# Mutations in a nanobody designed against a Saccharibacteria SGNH hydrolase-type protein

Target, an SGNH hydrolase-type esterase domain-containing protein from Candidatus Saccharibacteria: MQPGRILIYGDSNVWGDKGFGENGALLGRYAAKQQWPNILQQLLGDEYDIIQAGLCGRTAGEYAEQMPYLGGKIGYEIALREASPVEGVIIALGVNDASHKSASDEQIVADLQWYSTYMRAYAADSENDMAGGGSVWYIAPAIAPVQCYAPLASKLQCINEKLRTTHTTISNPLNDHDDYAPDGIHFSLQGHRRMAQRVYEYYRGAI

Starting nanobody (VHH): EVQLVESGGGLVQAGGSLRLSCVASGITLDNHYLAWYRQPPGNERDWVATIYIAFRAYADSVKGRFTVSRDNAKNTLYLQMNSLEPEDTATYYCWDKLADIWGQGTLVTVSS

This is the structural model for those sequences.
């Protein structure tokens, strides 16, 4: 019996970046067992195989011509092929896009929607080894609830509201400053645990 | 080619001010982890200040005197240094964590 495969495609928070402390220190990377995709693996058990694809700085769209690998679309095509067959993909992107001044809400939503459009075509192509089709879920992007991020938080909320009208989103459980590192962007250990639990509940149909 | 180029260093009297600039080419600095470090003569490189989106942090020795900022339109990171002390004498470097690149440095000398 082969486990069902789930690709988690995201940015620094899928990668497990600890971010910056209050003293500006680089805090490093969480141990594998502390990263929310691996905590989710433990919760789901041996029936599933979580394929983790995080990259610090990854965007859903293209903003860094000189560093094109940070644009998520090319990497997604590769990660999906390497992970296939998958029964689903969880997209955990958007915060890095929203922090770019040139990125409109509409463009960011379109860039996120592309991952579902690509999966649909990919799963329909008989040359790709896809069992059961390709479901795509999105984690609603969020940041720490602190005043300096209020404009960015409003932008992310607008993006998520637009996306969820046409696509399946998982509500972001991280609503306390203790869910984040002092930089307000990277998850704390508590944030990783809460994210894994929320995704587990959505996957099992409990919420 | 991806480069960071610092400027604005020089000789200044104690109590004076300088503004350092770090201009990026070949990358855009939006949403990057950016930091200033300094290397006093004969010593190791010390962290000075960080800016990341809205997050800002400073070494205890410079809090209240130094301010880090960024102008995304000019693709430039700044360090405003006020109330300079002889202990601030160092070569100052900017660093982009995401690209893992450093500038060449700009020398600041604070005389008493």
């Amino acid at each position: 019996m082969q486990p069902g495969r789930i690709l988690i495609y995201g940015d620094s928070n899928v990668w497990g970046d600890k971010g910056f402390g209050e003293n500006g220190a680089l805090l490093g990377r969480y141990a594998a067992k502390q990263q929310w995709p691996n905590i989710l693996q433990q919760l789901l058990g041996d029936e599933y195989d979580i394929i983790q694809a995080g990259l610090c700085g990854r965007t859903a769209g293209e903003y860094a011509e000189q560093m094109p690998y940070l644009g998520g679309k090319i990497g997604y095509e590769i990660a999906l092929r390497e992970a296939s067959p998958v029964e689903g993909v969880i997209i955990a992107l958007g915060v890095n896009d929203a922090s770019h001044k040139s990125a409109s809400d509409e463009q960011i939503v379109a860039d996120l929607q592309w991952y579902s459009t690509y999966m649909r075509a990919y799963a329909a192509d008989s040359e790709n080894d896809m069992a059961g089709g390709g479901s795509v879920w999105y984690i609603a992007p969020a940041i720490a609830p602190v005043q300096c991020y209020a404009p960015l938080a409003s932008k992310l909320q607008c993006i998520n509201e637009k996306l969820r009208t046409t696509h399946t989103t998982i509500s972001n459980p991280l609503n306390d400053h203790d869910d984040y590192a002092p930089d307000g962007i990277h998850f704390s250990l508590q944030g990783h645990r809460r994210m894994a639990q929320r995704v587990y509940e959505y996957y099992r149909g409990a919420i | 080619e991806v480069q960071l180029v610092e400027s604005g260093g020089g000789l200044v009297q104690a109590g004076g001010s300088l503004r350092l600039s770090c201009v990026a080419s070949g990358i855009t600095l939006d949403n990057h982890y950016l930091a200033w470090y300094r290397q006093p003569p004969g010593n190791e490189r010390d962290w000075v200040a960080t800016i990341y989106i809205a997050f800002r942090a400073y070494a205890d020795s410079v809090k209240g005197r130094f301010t880090v900022s960024r102008d995304n339109a000019k693709n430039t990171l700044y360090l405003q240094m006020n109330s300079l002390e002889p202990e601030d004498t160092a070569t100052y470097y900017c660093w982009d964590k995401l690209a893992d690149i450093w500038g060449q440095g700009t020398l600041v000398t604070v005389s008493s």

The site consists mostly of target loops. The binder's CDR1 meets target Asn96, His100, Phe20 and His186. CDR2 lies against target Phe20, Cys148, Tyr149 and the stretch from Pro182 to His186, while CDR3 reaches target Asp17, Leu26, Gly57 and Met67.

All structures and binding effects here are computational predictions, with no experimental measurements behind them. Numbering is sequential along each chain rather than by an antibody scheme. Mutations are always in the binder, and each mutant is compared with the parent sequence, the best design up to that point.

## 1. Asn31Tyr

The Asn31Tyr interface is predicted to be far better than that of the parent sequence. In CDR1, Asn31 hydrogen-bonds to the backbone of target Asn96 and touches His100. Tyrosine contacts both, extends to target Gly57 and Thr59, and bonds to the Gly57 backbone instead. A long ring with a polar tip probably suits the span between these segments. Binder Asp30 also gains a hydrogen bond to target His100. Tyr31 is carried forward.

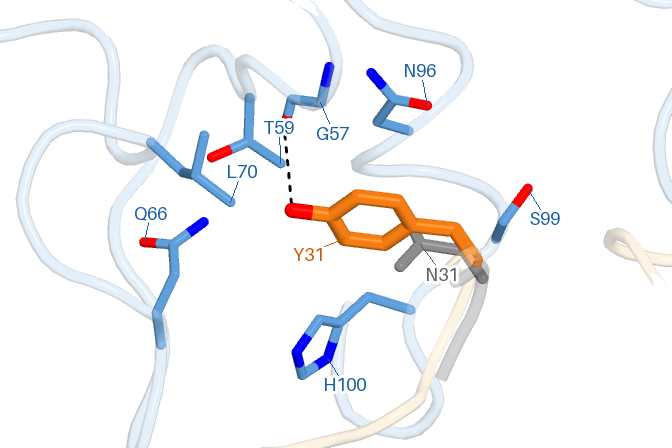
Asn31Tyr near target Gly57, Thr59, Asn96 and His100, with the old side chain gray, the new one orange and target residues blue. Each close-up shows one of several predicted models, with close polar atoms joined by dashes; the text counts only contacts that most of the models share.

## 2. Tyr31Asn and Lys97Leu

With Tyr31Asn and Lys97Leu, predicted binding is much lower. The restored asparagine only grazes the target and no longer reaches its Gly57 or Thr59. In CDR3, leucine trades a marginal contact with target Asp17 for packing against Phe20 and Leu26. Losing the tyrosine could explain the drop by itself, so the effect of Leu97 is unclear. Neither is kept.

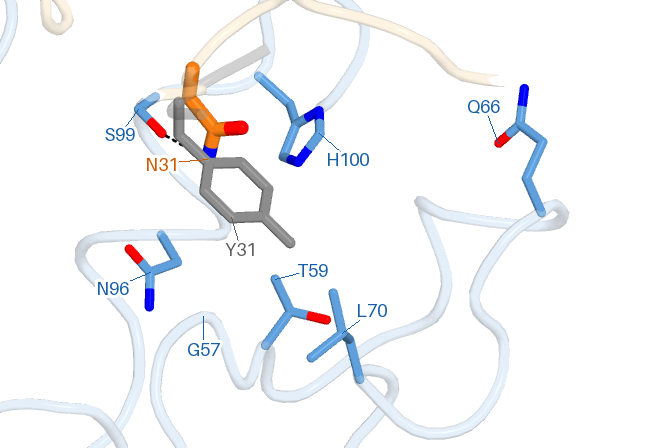
Tyr31Asn beside target Gly57, Thr59, Asn96 and His100.

## 3. Thr28Pro

Modelled binding deteriorates after Thr28Pro. In CDR1, Thr28 makes a backbone hydrogen bond with target Glu65 and also bonds to Lys101. Proline, lacking both an amide hydrogen and a hydroxyl, rests against target Ala64 and His100 instead. Binder Asp30 and Tyr31 lose hydrogen bonds too, suggesting that the loop shifts unfavorably in this sequence. The parent sequence stays.

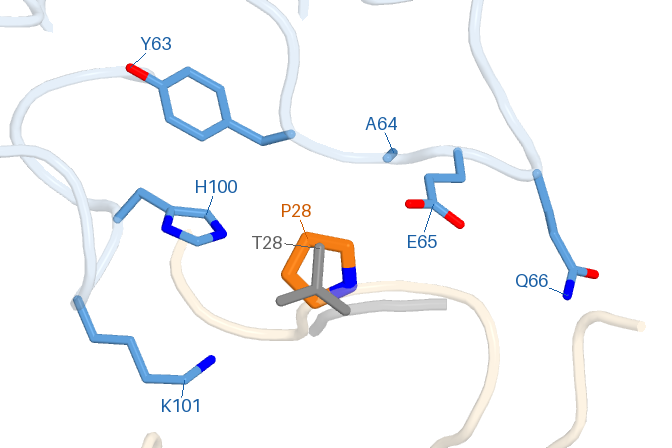
Thr28Pro with target Ala64, Glu65, His100 and Lys101.

## 4. Asp30Asn

With Asp30Asn, the binder is expected to bind the target less readily. Asp30 forms a salt bridge with target Lys101 and hydrogen-bonds to its backbone and to His100. The neutral amide still touches both residues but makes none of these bonds. Because the side chains are similar in size, the loss of charge and hydrogen bonding is the likely cause. Asp30 is retained.

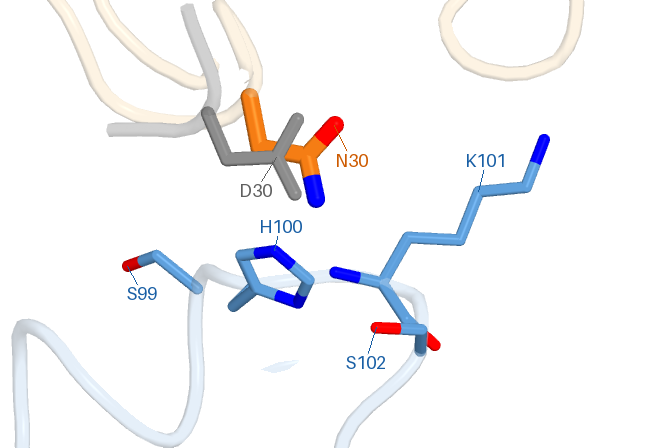
Asp30Asn next to target Ser99, His100 and Lys101.

## 5. Ala35Pro

For the Ala35Pro mutant, the computed strength of binding shrinks. Neither residue has a lasting contact with the target, yet binder Asp30, Tyr33 and Asn72 each lose a hydrogen bond to it. The effect is presumably indirect, with proline straining the backbone at the end of CDR1. The mutation is dropped.

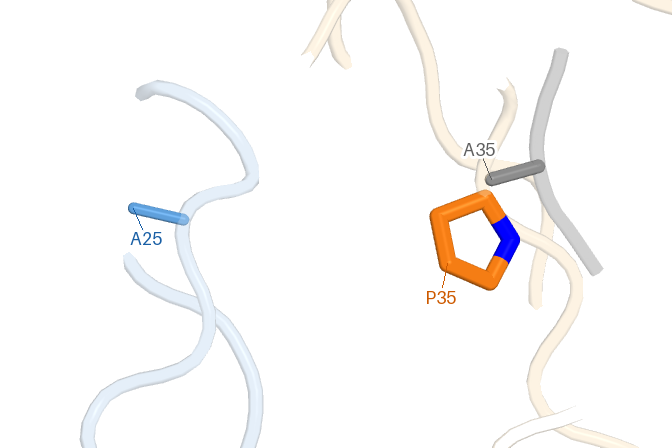
Ala35Pro, shown with target Ala25.

## 6. Tyr52Arg

The prediction is that Tyr52Arg greatly weakens binding. In CDR2, Tyr52 sits against target Phe20, Asp183, Ile185 and His186. Arginine keeps only the Ile185 contact and adds a hydrogen bond to target Asn96, forming no salt bridge with Asp183. This patch appears to favor a broad ring over a flexible, charged chain. Tyr52 stays.

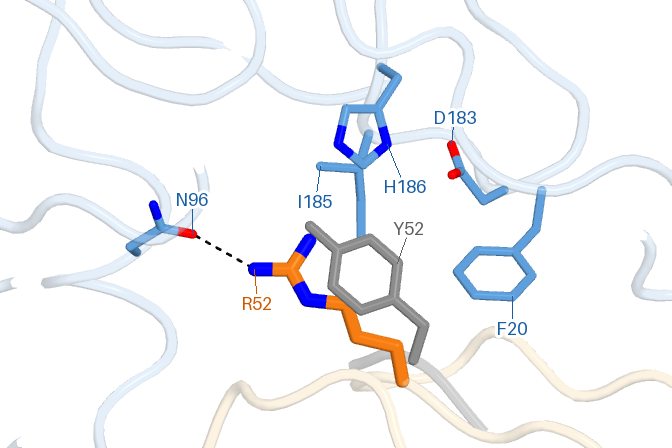
Tyr52Arg among target Phe20, Asn96, Asp183, Ile185 and His186.

## 7. Thr50Lys and Phe55Ile

Thr50Lys with Phe55Ile gives a far worse predicted interface than the parent sequence. The mutant cannot be placed reliably on the target, so its contacts are unknown. In the parent's CDR2, Thr50 has no consistent target contact, while Phe55 covers target Phe20, Pro182 and Asp183. A long charged residue may not fit at 50, or branched isoleucine may replace the ring poorly. Both are discarded.

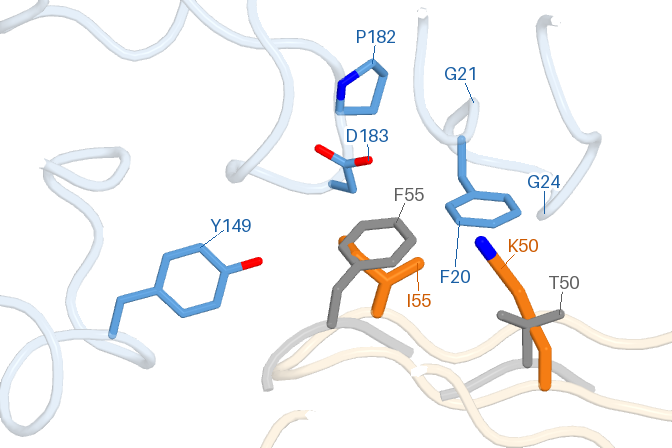
Phe55Ile and Thr50Lys with target Phe20, Gly24, Pro182 and Asp183.

## 8. Thr50Ala and Phe55Leu

For Thr50Ala with Phe55Leu, predicted binding is steady. Alanine, like threonine, makes no lasting target contact. Leucine gives up target Pro182 but still meets Phe20 and Asp183. An aromatic ring therefore seems dispensable at 55, at least alongside a small residue at 50. With no clear gain, the parent sequence is unchanged.

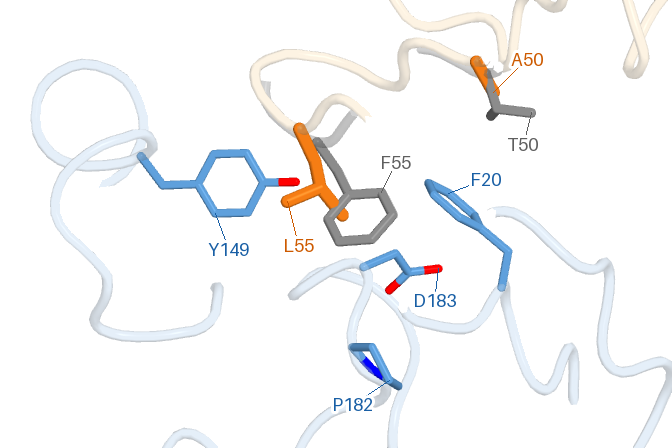
Phe55Leu and Thr50Ala with target Phe20, Pro182 and Asp183.

## 9. Ala99Leu

Computed binding deteriorates sharply after Ala99Leu. Both side chains at this CDR3 position touch target Met67, so the extra bulk finds no new partner, and binder Asp30 loses its hydrogen bond to target His100. Crowding is possible, but the contacts do not explain so large a drop. Ala99 is retained.

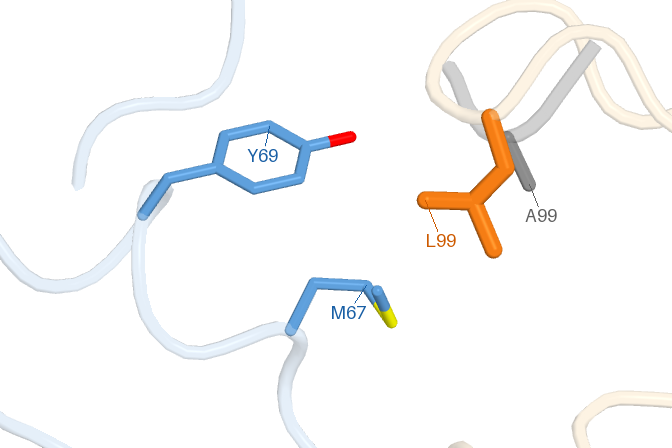
Ala99Leu beside target Met67 and Tyr69.

## 10. Tyr31Thr and Tyr52Val

Carrying Tyr31Thr and Tyr52Val, the binder is predicted to bind less readily. Thr31 touches target Ser99 and His100 but loses Gly57, Thr59 and Asn96. Val52 keeps target Phe20 and Ile185 but loses Asp183 and His186. Both short side chains cover less surface than tyrosine, though their shares of the loss cannot be separated. Both tyrosines stay.

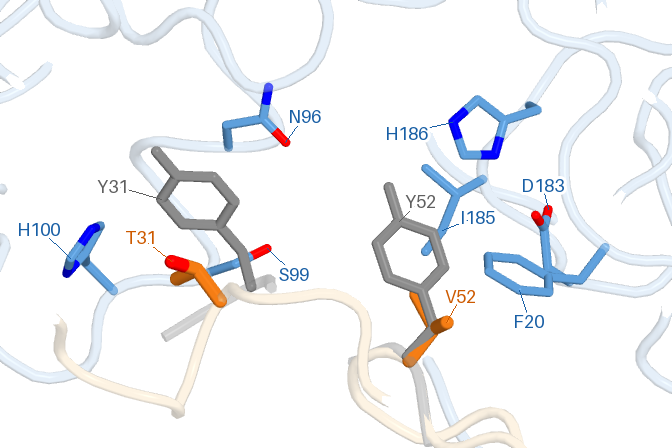
Tyr31Thr and Tyr52Val with target Phe20, Ser99, His100, Ile185 and His186.

## 11. Gly26Asn and Asp30Tyr

With Gly26Asn and Asp30Tyr, the modelled strength of binding shrinks considerably. Gly26 only brushes target Glu65, whereas asparagine lies against Gln66. Tyr30 contacts target Ser99 and His100 but loses the aspartate's salt bridge and hydrogen bonds, and binder Thr28 no longer bonds to target Glu65. The result fits a preference for aspartate at 30, although Asn26 may contribute. Neither is kept.

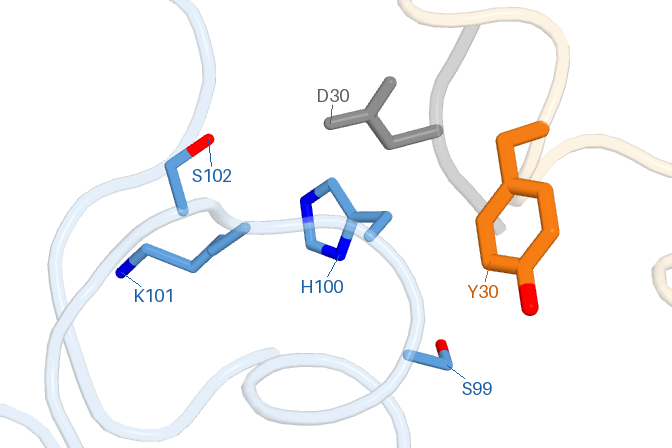
Asp30Tyr near target Ser99, His100 and Lys101.

## 12. Gly26Phe and Ile53Phe

Gly26Phe with Ile53Phe is expected to strengthen binding. Phe26, like glycine, hardly reaches target Glu65. In CDR2, Phe53 keeps isoleucine's contacts with target Tyr149 and Ile185 and adds the helical residues Val95, Ser99 and Leu152. Fuller coverage of this largely hydrophobic patch is a plausible explanation, but neither mutation is tested alone. Hydrogen bonds also rearrange: binder Tyr31 switches from target Gly57 to Gln66, and binder Tyr33 gains target Asp17 and His186. Both mutations join the parent sequence.

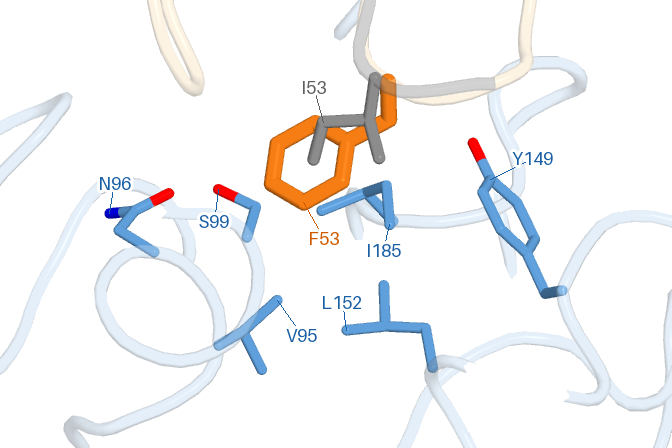
Ile53Phe among target Val95, Ser99, Tyr149, Leu152 and Ile185.

## 13. Asp30Glu and Phe55Trp

The interface with Asp30Glu and Phe55Trp is predicted to be far worse than the parent's. No dependable binding arrangement emerges. Glutamate keeps the charge that pairs with target Lys101 but adds length, while tryptophan enlarges a ring already bordered by target Phe20, Gly24, Pro182 and Asp183. Either could be too big, and both are discarded.

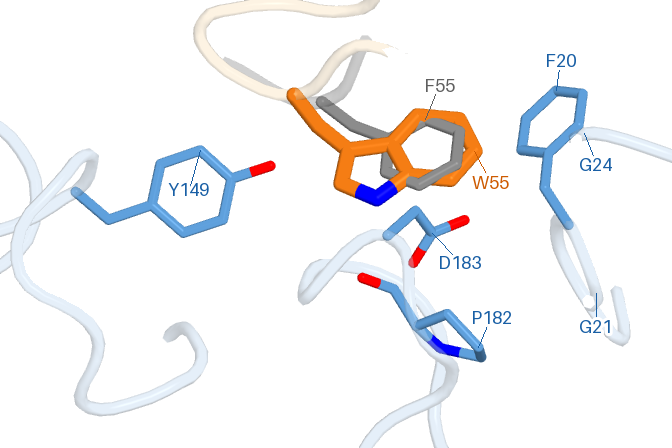
Phe55Trp with target Phe20, Gly24, Pro182 and Asp183.

## 14. Ile27Thr and Thr28Pro

For Ile27Thr with Thr28Pro, computed binding is higher. Position 27 exchanges packing on target Met67 for a backbone hydrogen bond to Gln66. Pro28 gives up threonine's bonds to target Glu65 and Lys101 but lies against Tyr63, Ala64 and His100. Binder Phe26 now contacts target Gln66, and binder Asp30 loses its salt bridge while regaining a hydrogen bond to target His100.

Thr28Pro alone is unfavorable in mutant 3, so its effect probably depends on context, whether Thr27 or the two added phenylalanines. Both mutations are carried forward.

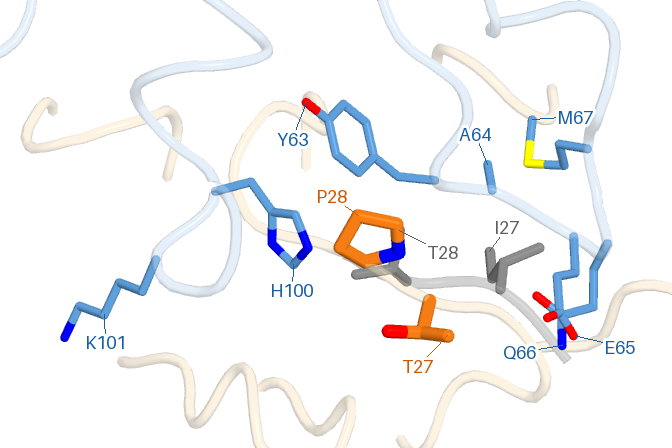
Thr28Pro and Ile27Thr along target Tyr63, Ala64, Gln66, Met67 and His100.

## 15. Tyr31Lys and Phe55Met

Predicted binding deteriorates after Tyr31Lys and Phe55Met. Lysine bonds to the backbone of target Gly57 and touches Asn96, but loses Thr59. Methionine keeps target Asp183 while leaving Phe20, Gly24 and Pro182 for Cys148 and Tyr149. Binder Thr27 and Pro28 also lose contacts with target Gln66, Tyr63 and Ala64. Either mutation could be responsible, and neither is kept.

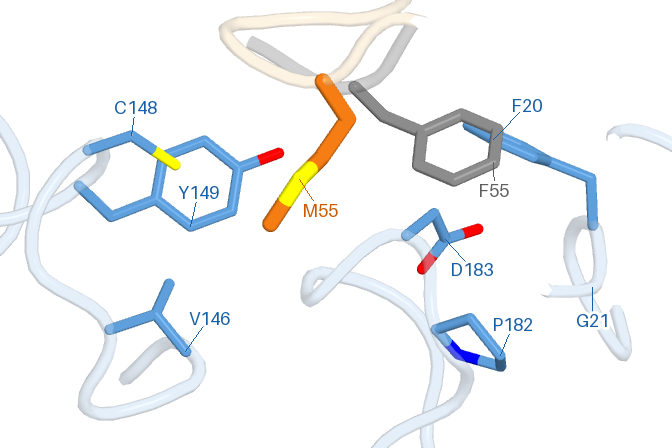
Phe55Met with target Phe20, Cys148, Tyr149, Pro182 and Asp183.

## 16. Tyr31Lys and Lys97Arg

With Tyr31Lys and Lys97Arg, the binder is modelled as binding less readily. Arg97 preserves lysine's salt bridge with target Asp17 and its contact with Leu26. Lys31 reaches target Gly57, Thr59 and Asn96, but binder Thr27 and Pro28 lose the same contacts as in mutant 15. That recurrence points to Lys31 without proving it, and suggests that the tyrosine ring helps seat CDR1. The parent sequence stays.

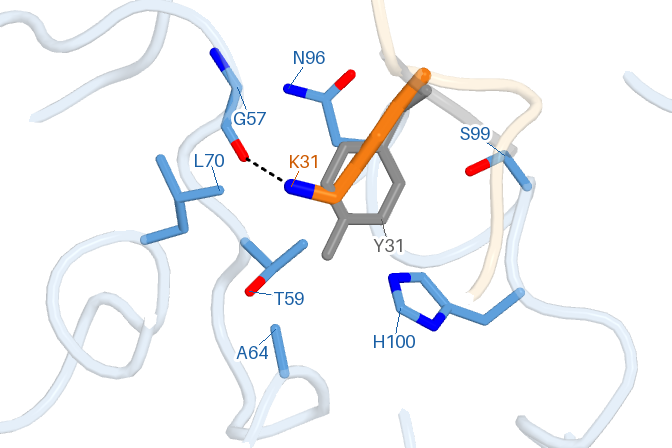
Tyr31Lys near target Gly57, Thr59, Ala64 and Asn96.

## 17. Tyr33Ser

For the Tyr33Ser mutant, the predicted strength of binding persists. In CDR1, Tyr33 hydrogen-bonds to target Asp17 and His186 and touches Phe20 and Leu26. Serine keeps only Phe20. The contacts do not explain why so much can be removed at no clear cost, a reminder that a well-connected residue need not be essential. Tyr33 is retained.

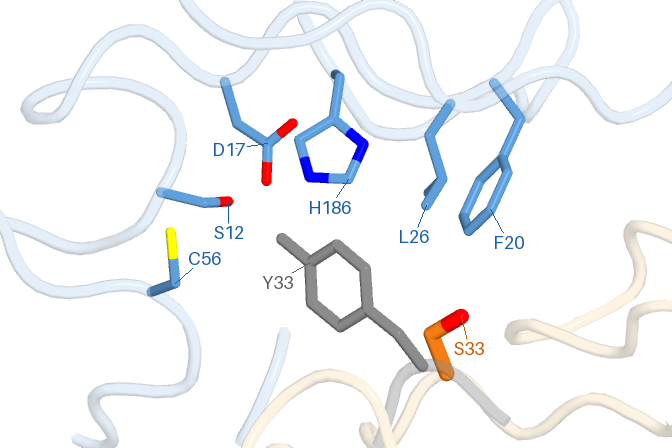
Tyr33Ser among target Asp17, Phe20, Leu26 and His186.

## The best design and what the target favors

Mutant 14 is the best overall, carrying Gly26Phe, Ile27Thr, Thr28Pro, Asn31Tyr and Ile53Phe. Its interface is modelled with confidence, and it is predicted to bind far better than the starting nanobody.

Final sequence: EVQLVESGGGLVQAGGSLRLSCVASFTPLDYHYLAWYRQPPGNERDWVATIYFAFRAYADSVKGRFTVSRDNAKNTLYLQMNSLEPEDTATYYCWDKLADIWGQGTLVTVSS

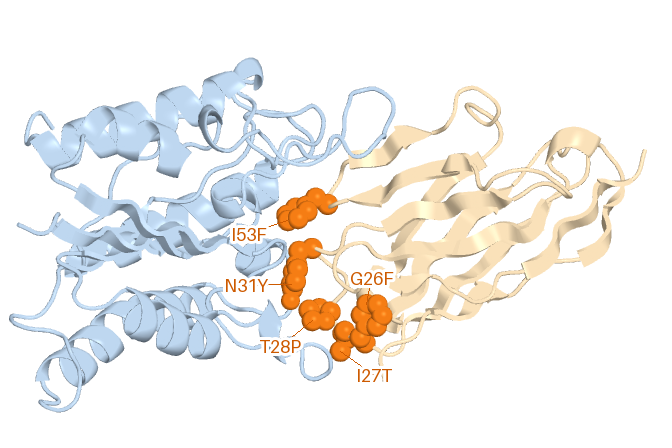
The whole final complex, with the target pale blue, the binder pale orange and side chains that differ from the start as orange spheres.

In CDR1, the predictions most clearly favor tyrosine at 31, spanning target Gly57, Thr59 and Asn96. They favor aspartate at 30, hydrogen-bonded to target His100 and the Lys101 backbone, even where its salt bridge is absent. Phe26, Thr27 and Pro28 fit along target Tyr63 to Met67, but are supported only in combination.

In CDR2, they favor tyrosine at 52 against target Phe20, Ile185 and His186, and probably phenylalanine at 53 against target Val95, Tyr149 and Leu152. Position 55 suits phenylalanine beside target Phe20, with leucine tolerated alongside Ala50. In CDR3, Lys97 pairs with target Asp17, though its charge is never tested alone, and binder position 99 favors alanine over leucine. Position 33 tolerates serine.

The predictions argue against asparagine at 30, proline at 35, arginine at 52 and leucine at 99. Threonine or lysine at 31, tyrosine or glutamate at 30, lysine at 50, and isoleucine, methionine or tryptophan at 55 also warrant caution, although each appears only in an unfavorable double mutant.